Shaping a Minibinder for an HK97 gp10 Family Phage Protein

A phenylalanine stands out from a helix of the target, an HK97 gp10 family phage protein from Hyphomicrobiales. Its ring marks one side of a largely hydrophobic site bordered by charged residues, and a 63-residue minibinder lies against that site with its first and third helices. Every structure and outcome here is computed, and the verdicts reflect predicted interface quality without support from experiment.

Target sequence: MPADDELRRYFRDLPFAVKRKVAQAIKDQADGLASEIKEAAPVKTGRLRDSVQVRRGRNTLELVVTAGGEATTGEVRGGSGVAYDYALGTEFGNAHVAAQPFFFPTYREKKDEIDAAIRAAVGEALS

Starting binder: MSKIDQIYELLVELMKLFGDDIDKKVEKKVKKAAKKMANLGPKKIKKEIKKIILDFIPKKDDQ

Predicted complex (target, then binder):
């Protein structure tokens, strides 16, 4: 039955295709977010701008964007919407106040776009 | 594997990619959906998988 064989192959290949496509979209969005945060950072010293990095999160489809020595994070993961973990944001209101105003406003501006791009990648991979 | 089992395992595997635990309530819904989909043609099966996975993905911040 040719139709059943096609469906079996689709089922076998789909998790790999989803993982690959969605991971790429998450990486692209995390890299774009990090770049925008760097551009929003005060340029006087460059140290804060250079501290912006993308690192692995808790699972395969999660990346975390951080800035400064204090833990400020924006999570980017597959279609879930990105959440800041404000438990890591307890550093508000110290010598790093300027860094916080550029990080979170930038994330807030891009959050809907990031979520939409990741959901679009999921939908495309499932086609 | 049966067609129902294949659809069930696929849905569970796809959901696990997004890092969320799958509780018994979700497993029960997925099993019921797999039974319904087994009677559909391939085009409708693909459409239903897409709907289910996109609806499963959380839309808001963890709080």

The ring belongs to target Phe11. The binder's first helix runs past it toward target Pro15 and Val18, while its third reaches target Arg119, Val122 and Leu126. Every swap is made in the binder, and each mutant is compared with the parent, the best design so far.

1. Leucine 17, in the first helix, rests on target Val18 and Lys19. Does swapping leucine 17 to glutamine undermine the parent's predicted binding? Yes, severely, and the parent stays. No reliable bound arrangement emerges, probably because a polar amide is a poor substitute for leucine against valine and the hydrocarbon stem of lysine.

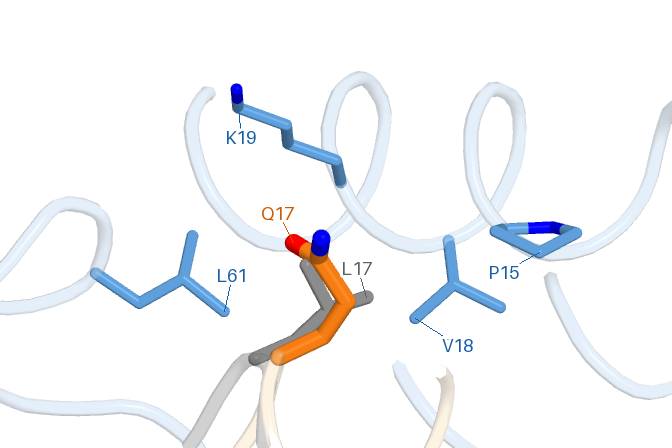
Leucine 17 to glutamine, overlaid near target Pro15, Val18, Lys19 and Leu61, with the old side chain gray, the new one orange and target residues blue. Dashes in these pictures mark polar contacts in a single prediction; a bond that most other predictions lack is treated as absent in the text.

2. Proline 58, in the third helix, only grazes target Gly79 and Ser80. Does proline 58 to lysine weaken or strengthen binding? It is predicted to strengthen it, and this mutant becomes the parent. The lysine lies against target Arg119, while binder Phe18 reaches target Val22 and binder Lys50 hydrogen-bonds to target Ser127. Removing a proline may let the helix settle better, despite the like charges.

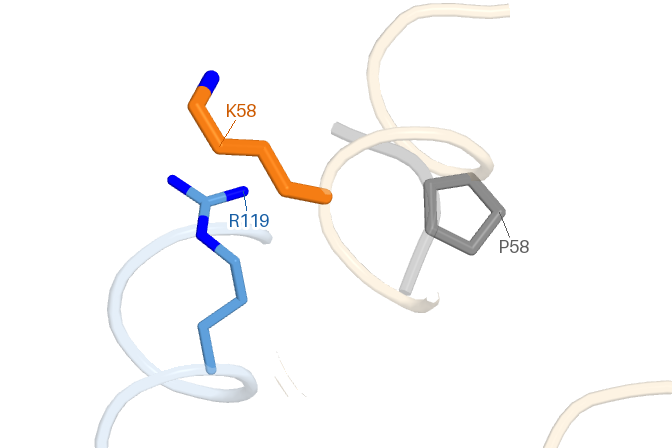
Proline 58 to lysine, beside target Arg119.

3. Lysine 44 has no lasting target contact. Aspartate 61 makes a backbone hydrogen bond with target Lys111, salt-bridges target Arg119 and sits against the like charge of target Asp115. Is affinity likely to rise or fall with lysine 44 to glutamate and aspartate 61 to glutamate? Probably neither, by prediction, so the parent stays. Glu44 remains clear of the target, and Glu61 keeps the aspartate's partners.

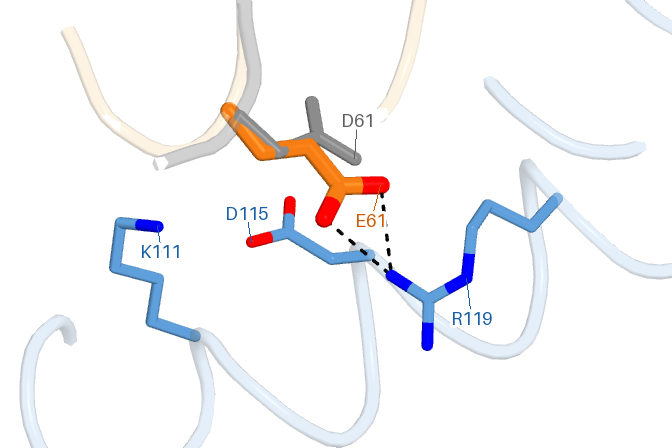
Aspartate 61 to glutamate, with target Lys111, Asp115 and Arg119.

4. If the binder carried only aspartate 61 to glutamate, at that same spot among target Lys111, Asp115 and Arg119, would it bind more strongly? No, predicted binding stays about the same, and the swap is not kept. The longer side chain adds packing on target Arg119, but binder Ile57 loses its own, which may even things out.

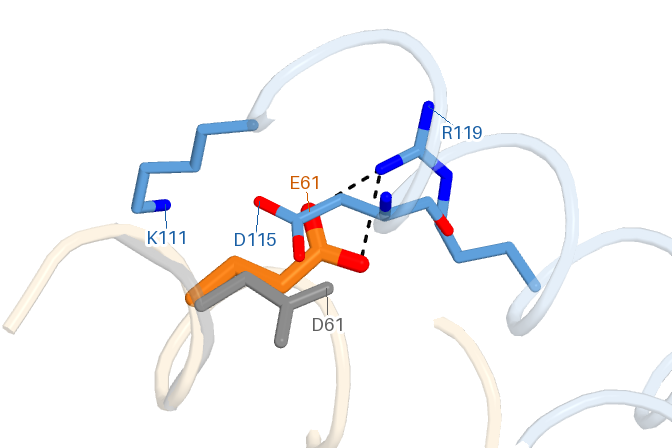
Aspartate 61 to glutamate alone, with target Lys111, Asp115 and Arg119.

5. Leucine 10 touches target Phe11, Leu14 and Pro15, lysine 60 has no regular partner, and aspartate 61 pairs with target Arg119. Do leucine 10 to valine, lysine 60 to glycine and aspartate 61 to glutamate undermine the parent? No, they build on its predicted binding, and all are carried forward. Val10 keeps the leucine's partners and Gly60 stays off the target. Since Glu61 alone changes little, the gain probably involves the other swaps, though the contacts do not show how.

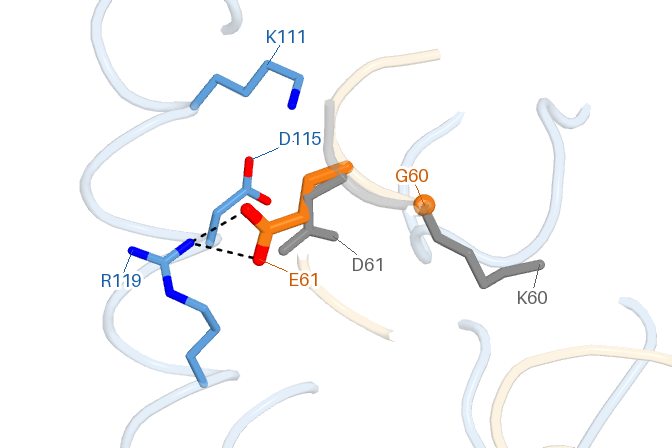
Aspartate 61 to glutamate and lysine 60 to glycine, near target Lys111, Asp115 and Arg119.

6. Glutamine 6 leans on target Phe11, and leucine 54 covers target Arg119, Val122 and Gly123. Do glutamine 6 to leucine and leucine 54 to aspartate weaken or strengthen binding? They weaken it greatly in the model and are dropped. Leu6 touches target Arg8 and Phe11, and Asp54 salt-bridges target Arg119, but binder Val10 slips off target Leu14 and Pro15. The new ion pair apparently cannot repay the lost hydrophobic packing.

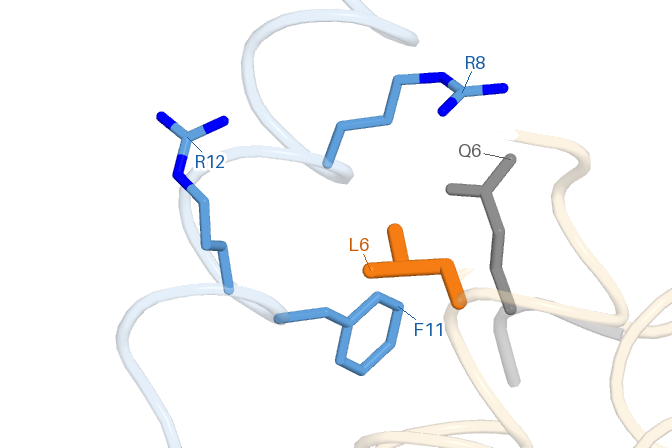
Glutamine 6 to leucine, with target Arg8, Phe11 and Arg12.

7. Is leucine 54 to aspartate by itself, on that patch around target Val122, likely to gain or lose affinity? It is predicted to lose, so the parent stays. The aspartate merely brushes target Val122 and Leu126, suggesting that a short, charged group cannot cover this nonpolar surface. The loss is smaller than before, so Leu6 probably adds to the harm in the previous mutant.

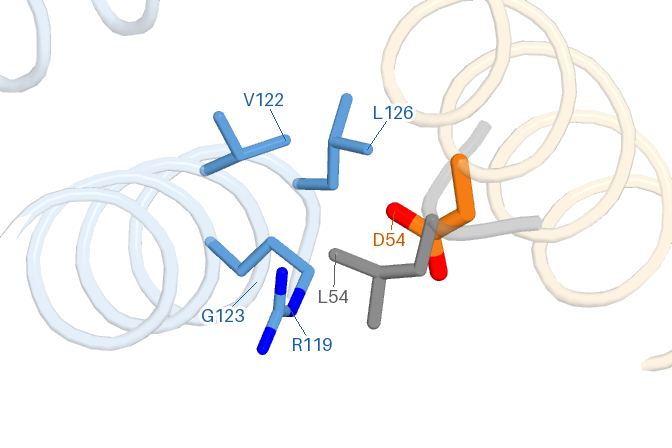
Leucine 54 to aspartate, with target Arg119, Val122, Gly123 and Leu126.

8. Glutamine 6 touches target Phe11, lysine 58 lies near target Arg119, and glutamate 61 engages target Lys111, Asp115 and Arg119. With glutamine 6 to valine, lysine 58 to arginine and glutamate 61 to aspartate, would binding get stronger? No, it is expected to weaken, and none is kept. Val6 shifts to target Leu7, binder Arg58 hardly meets target Arg119, and Asp61 retains only its unfavorable closeness to target Asp115. Any of these could contribute.

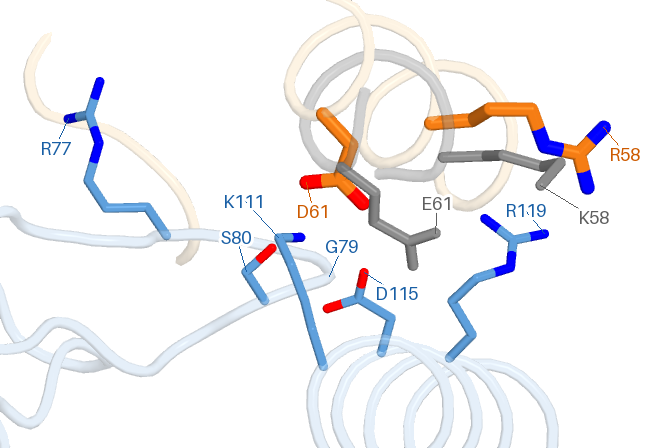
Glutamate 61 to aspartate and lysine 58 to arginine, near target Ser80, Lys111, Asp115 and Arg119.

9. Glutamate 13 touches target Pro15, binder leucine 14 nestles against target Leu14, Pro15 and Val18, and leucine 54 covers the target's Val122 patch. Do glutamate 13 to lysine, leucine 14 to glutamate and leucine 54 to lysine undermine the parent? Yes, predicted binding falls steeply, and the mutant is discarded. The model finds no dependable placement, plausibly because charges replace leucines on both contacting helices.

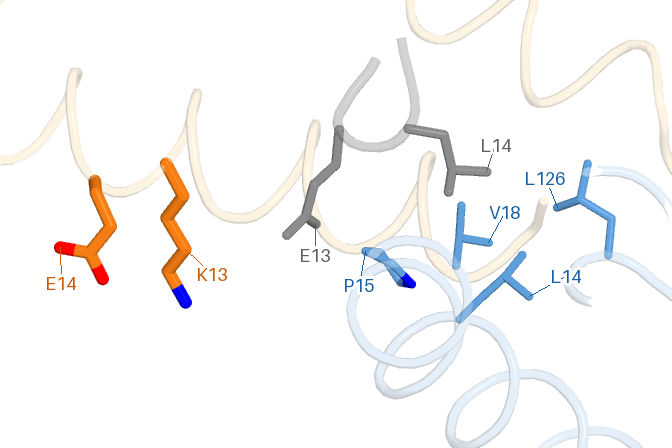
Leucine 14 to glutamate and glutamate 13 to lysine, overlaid near target Leu14, Pro15, Val18 and Leu126.

10. Glutamine 6 sits on target Phe11, and binder leucine 14 on target Leu14, Pro15 and Val18. Do glutamine 6 to leucine and leucine 14 to phenylalanine weaken or strengthen binding? They weaken it sharply, by prediction, leaving the parent in place. No trustworthy complex forms. The ring may be too bulky here, but Leu6 is already suspect, so blame cannot be assigned.

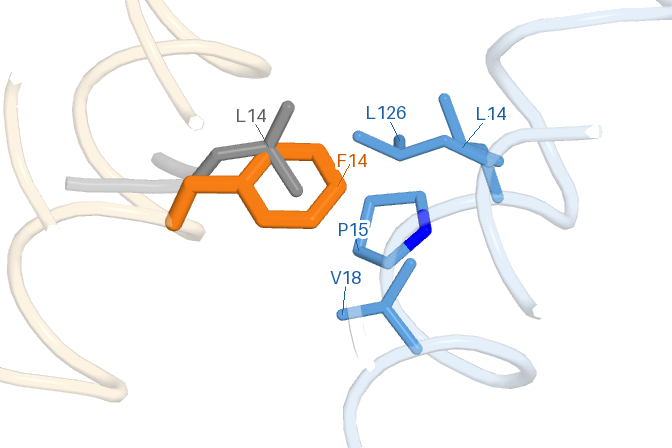
Leucine 14 to phenylalanine, with target Leu14, Pro15, Val18 and Leu126.

11. Glutamate 61 makes a backbone hydrogen bond with target Lys111, lies on target Asp115 and salt-bridges target Arg119. Is glutamate 61 to proline likely to gain or lose affinity? A loss is predicted, and the glutamate stays. Proline holds no lasting contact, probably because it lacks both a polar side chain and a backbone amide hydrogen.

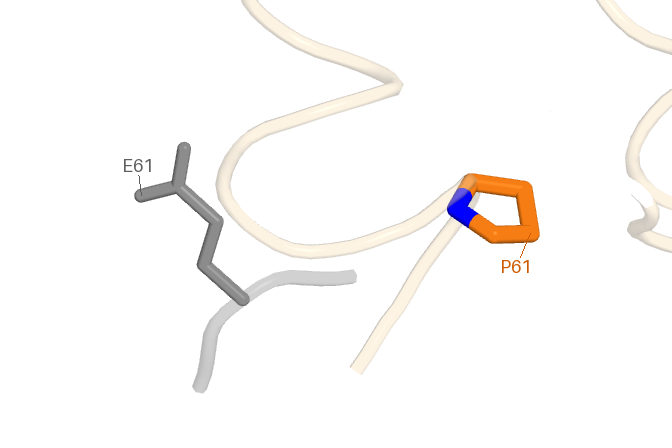
Glutamate 61 to proline, with the old and new side chains overlaid.

12. Neither glycine 19, in the loop after the first helix, nor asparagine 39, in the second helix, regularly meets the target. With glycine 19 to aspartate and asparagine 39 to lysine, would binding get stronger? Yes, the model says so, and this becomes the parent. Asp19 only skims target Asn59, and Lys39 touches nothing on the target. However, binder Leu17 gains packing on target Thr60 and a backbone-to-backbone hydrogen bond with target Leu61, while binder Phe18 gains a backbone bond with target Asn59. The benefit may come from a better-seated loop.

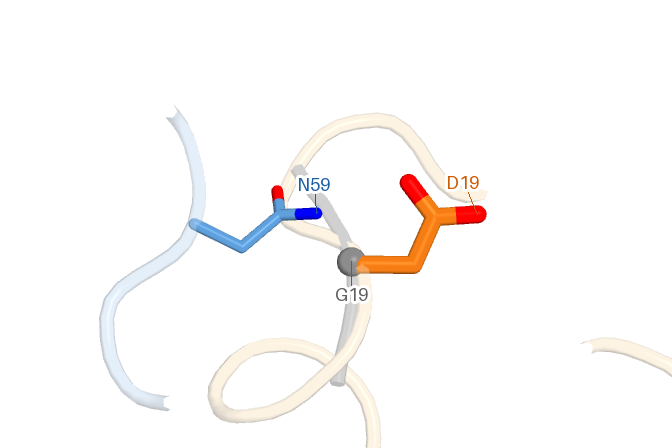
Glycine 19 to aspartate, beside target Asn59.

13. Aspartate 20 salt-bridges target Arg58 and makes a backbone hydrogen bond with target Asn59, while glutamate 61 engages target Lys111, Asp115 and Arg119. Do aspartate 20 to proline and glutamate 61 to lysine undermine the parent? Yes, predicted binding drops, and neither is kept. Pro20 merely rests on target Asn59. Lys61 pairs with target Asp115 but gives up Lys111 and Arg119, so the lost bonds at both positions seem to outweigh the new one.

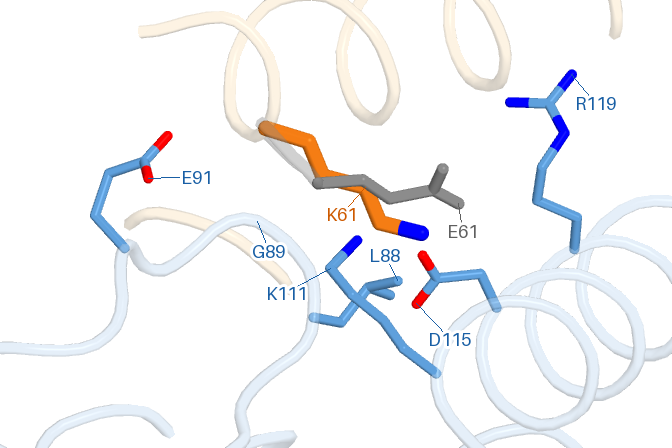
Glutamate 61 to lysine, near target Glu91, Lys111, Asp115 and Arg119.

14. Valine 12 has no stable target contact, glutamate 13 touches target Pro15, and glutamate 61 pairs with target Arg119. Do valine 12 to isoleucine, glutamate 13 to lysine and glutamate 61 to aspartate weaken or strengthen binding? They weaken it in the model, so the parent stays. Ile12 remains uninvolved and Lys13 keeps target Pro15, but Asp61 turns toward target Ser80, abandoning Lys111 and Arg119. That may matter, although aspartate matches glutamate in an earlier parent.

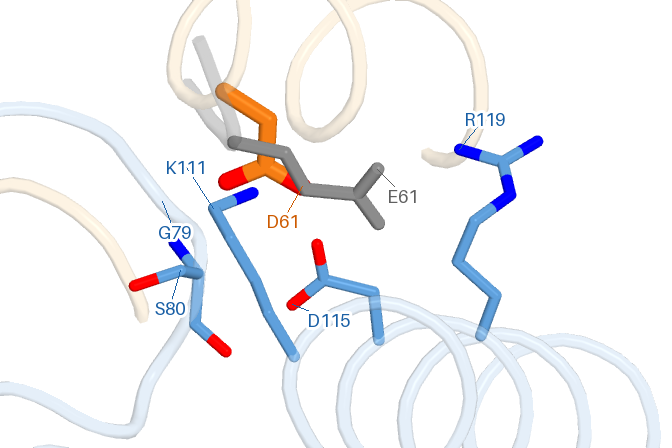
Glutamate 61 to aspartate, near target Ser80, Lys111, Asp115 and Arg119.

15. Aspartate 19 skims target Asn59, and lysine 58 sits near target Arg119. Are aspartate 19 to serine and lysine 58 to glutamine likely to gain or lose affinity? The prediction is a loss, and both are dropped. Gln58 hydrogen-bonds to target Arg119, but Ser19 leaves the target, and the loop contacts gained in mutant 12 vanish. This hints that Asp19 supports them indirectly.

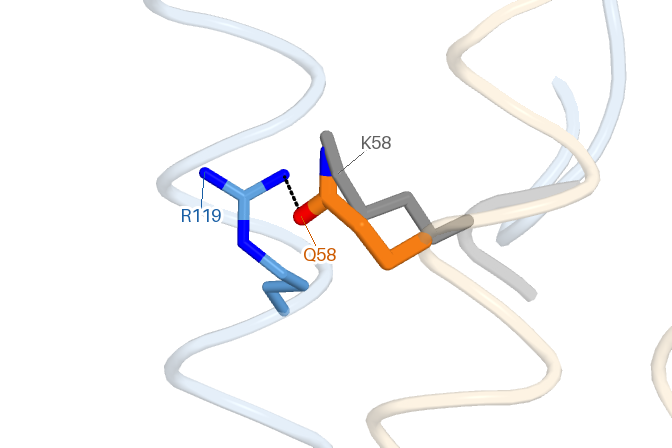
Lysine 58 to glutamine, beside target Arg119.

16. Isoleucine 45, in the third helix, presses on target Phe11. If the binder carried isoleucine 45 to leucine, would it bind more strongly? No, computed binding is about level, and the parent stays. Leucine keeps target Phe11 and adds Leu7, while binder Asp20 loses its salt bridge with target Arg58. Either hydrophobic shape appears to suit the ring.

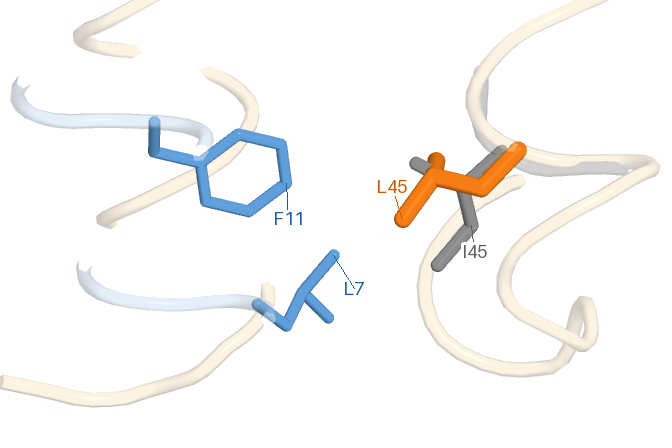
Isoleucine 45 to leucine, with target Leu7 and Phe11.

17. Aspartate 20 bonds with target Arg58 and Asn59, and glutamate 61 sits among target Lys111, Asp115 and Arg119. Do aspartate 20 to asparagine and glutamate 61 to glutamine undermine the parent? No, they improve its predicted binding, and both are carried forward. Asn20 hydrogen-bonds to the backbone of target Arg58 and keeps Asn59. Gln61 retains target Lys111 and hydrogen-bonds to Arg119 and the Asp115 backbone. Neutral amides both donate and accept hydrogen bonds, and Gln61 escapes the repulsion from target Asp115, though neither swap is tested alone.

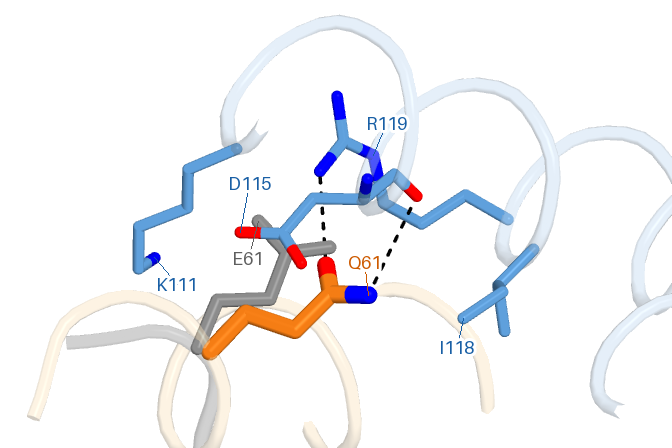
Glutamate 61 to glutamine, with target Lys111, Asp115, Ile118 and Arg119.

18. Leucine 17 now fits among target Val18, Lys19, Thr60 and Leu61, and isoleucine 49 touches target Phe11. Do leucine 17 to phenylalanine and isoleucine 49 to serine weaken or strengthen binding? They are predicted to weaken it greatly and are discarded. Phe17 touches target Lys19, Val22 and Leu61, but backbone bonds to the target's Arg58 to Leu61 loop disappear. The larger ring may displace that loop, while Ser49, still against target Phe11, offers less hydrophobic surface.

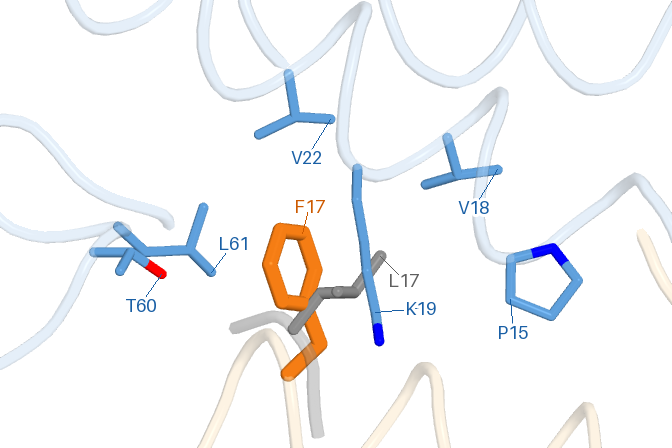
Leucine 17 to phenylalanine, near target Val18, Lys19, Val22, Thr60 and Leu61.

19. Isoleucine 7 lies against target Phe11. Is isoleucine 7 to threonine likely to gain or lose affinity? Likely neither, as predicted affinity holds, and the isoleucine stays. Threonine scarcely reaches the ring, so the other binder residues around it probably suffice.

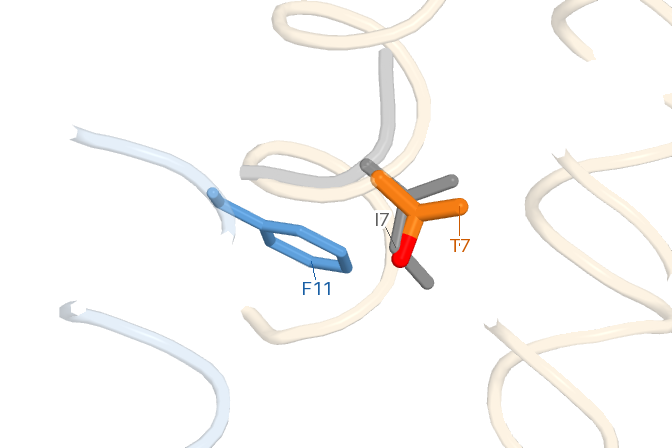
Isoleucine 7 to threonine, beside target Phe11.

The best design is mutant 17, predicted to bind far better than the start, with a confidently modelled interface. It carries Val10, Asp19, Asn20, Lys39, Lys58, Gly60 and Gln61.

Final binder: MSKIDQIYEVLVELMKLFDNDIDKKVEKKVKKAAKKMAKLGPKKIKKEIKKIILDFIKKGQDQ

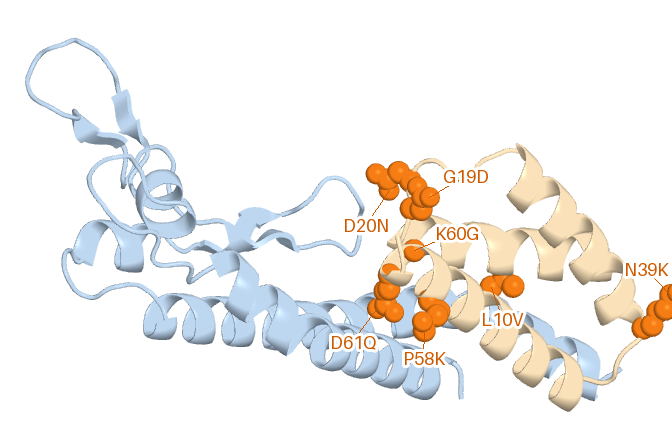
The final complex, with the target pale blue, the binder pale orange and side chains that differ from the start as orange spheres.

Against this target, the predictions favor a hydrophobic center with a hydrogen-bonded rim. Leucines at binder positions 14, 17 and 54 cover the target around Val18 and Val122, supported by Phe18, Ile53 and Ile57. Binder Gln6, Val10, Ile45 and Ile49 gather around target Phe11, where some variation is tolerated, with leucine at 45 or threonine at 7.

At the rim, the predictions favor binder Asp19 and Asn20 by the target's Arg58 to Leu61 loop, lysine over proline at binder position 58, and a long polar side chain at 61, glutamine in the best design, between target Asp115 and Arg119. They disfavor glutamine at binder position 17, aspartate at 54 and proline at 61. Mutants with a charge at 14, an aromatic ring at 14 or 17, or leucine at 6 also fare poorly, though always alongside other swaps. In these predictions, a new salt bridge does not make up for lost packing or backbone hydrogen bonds.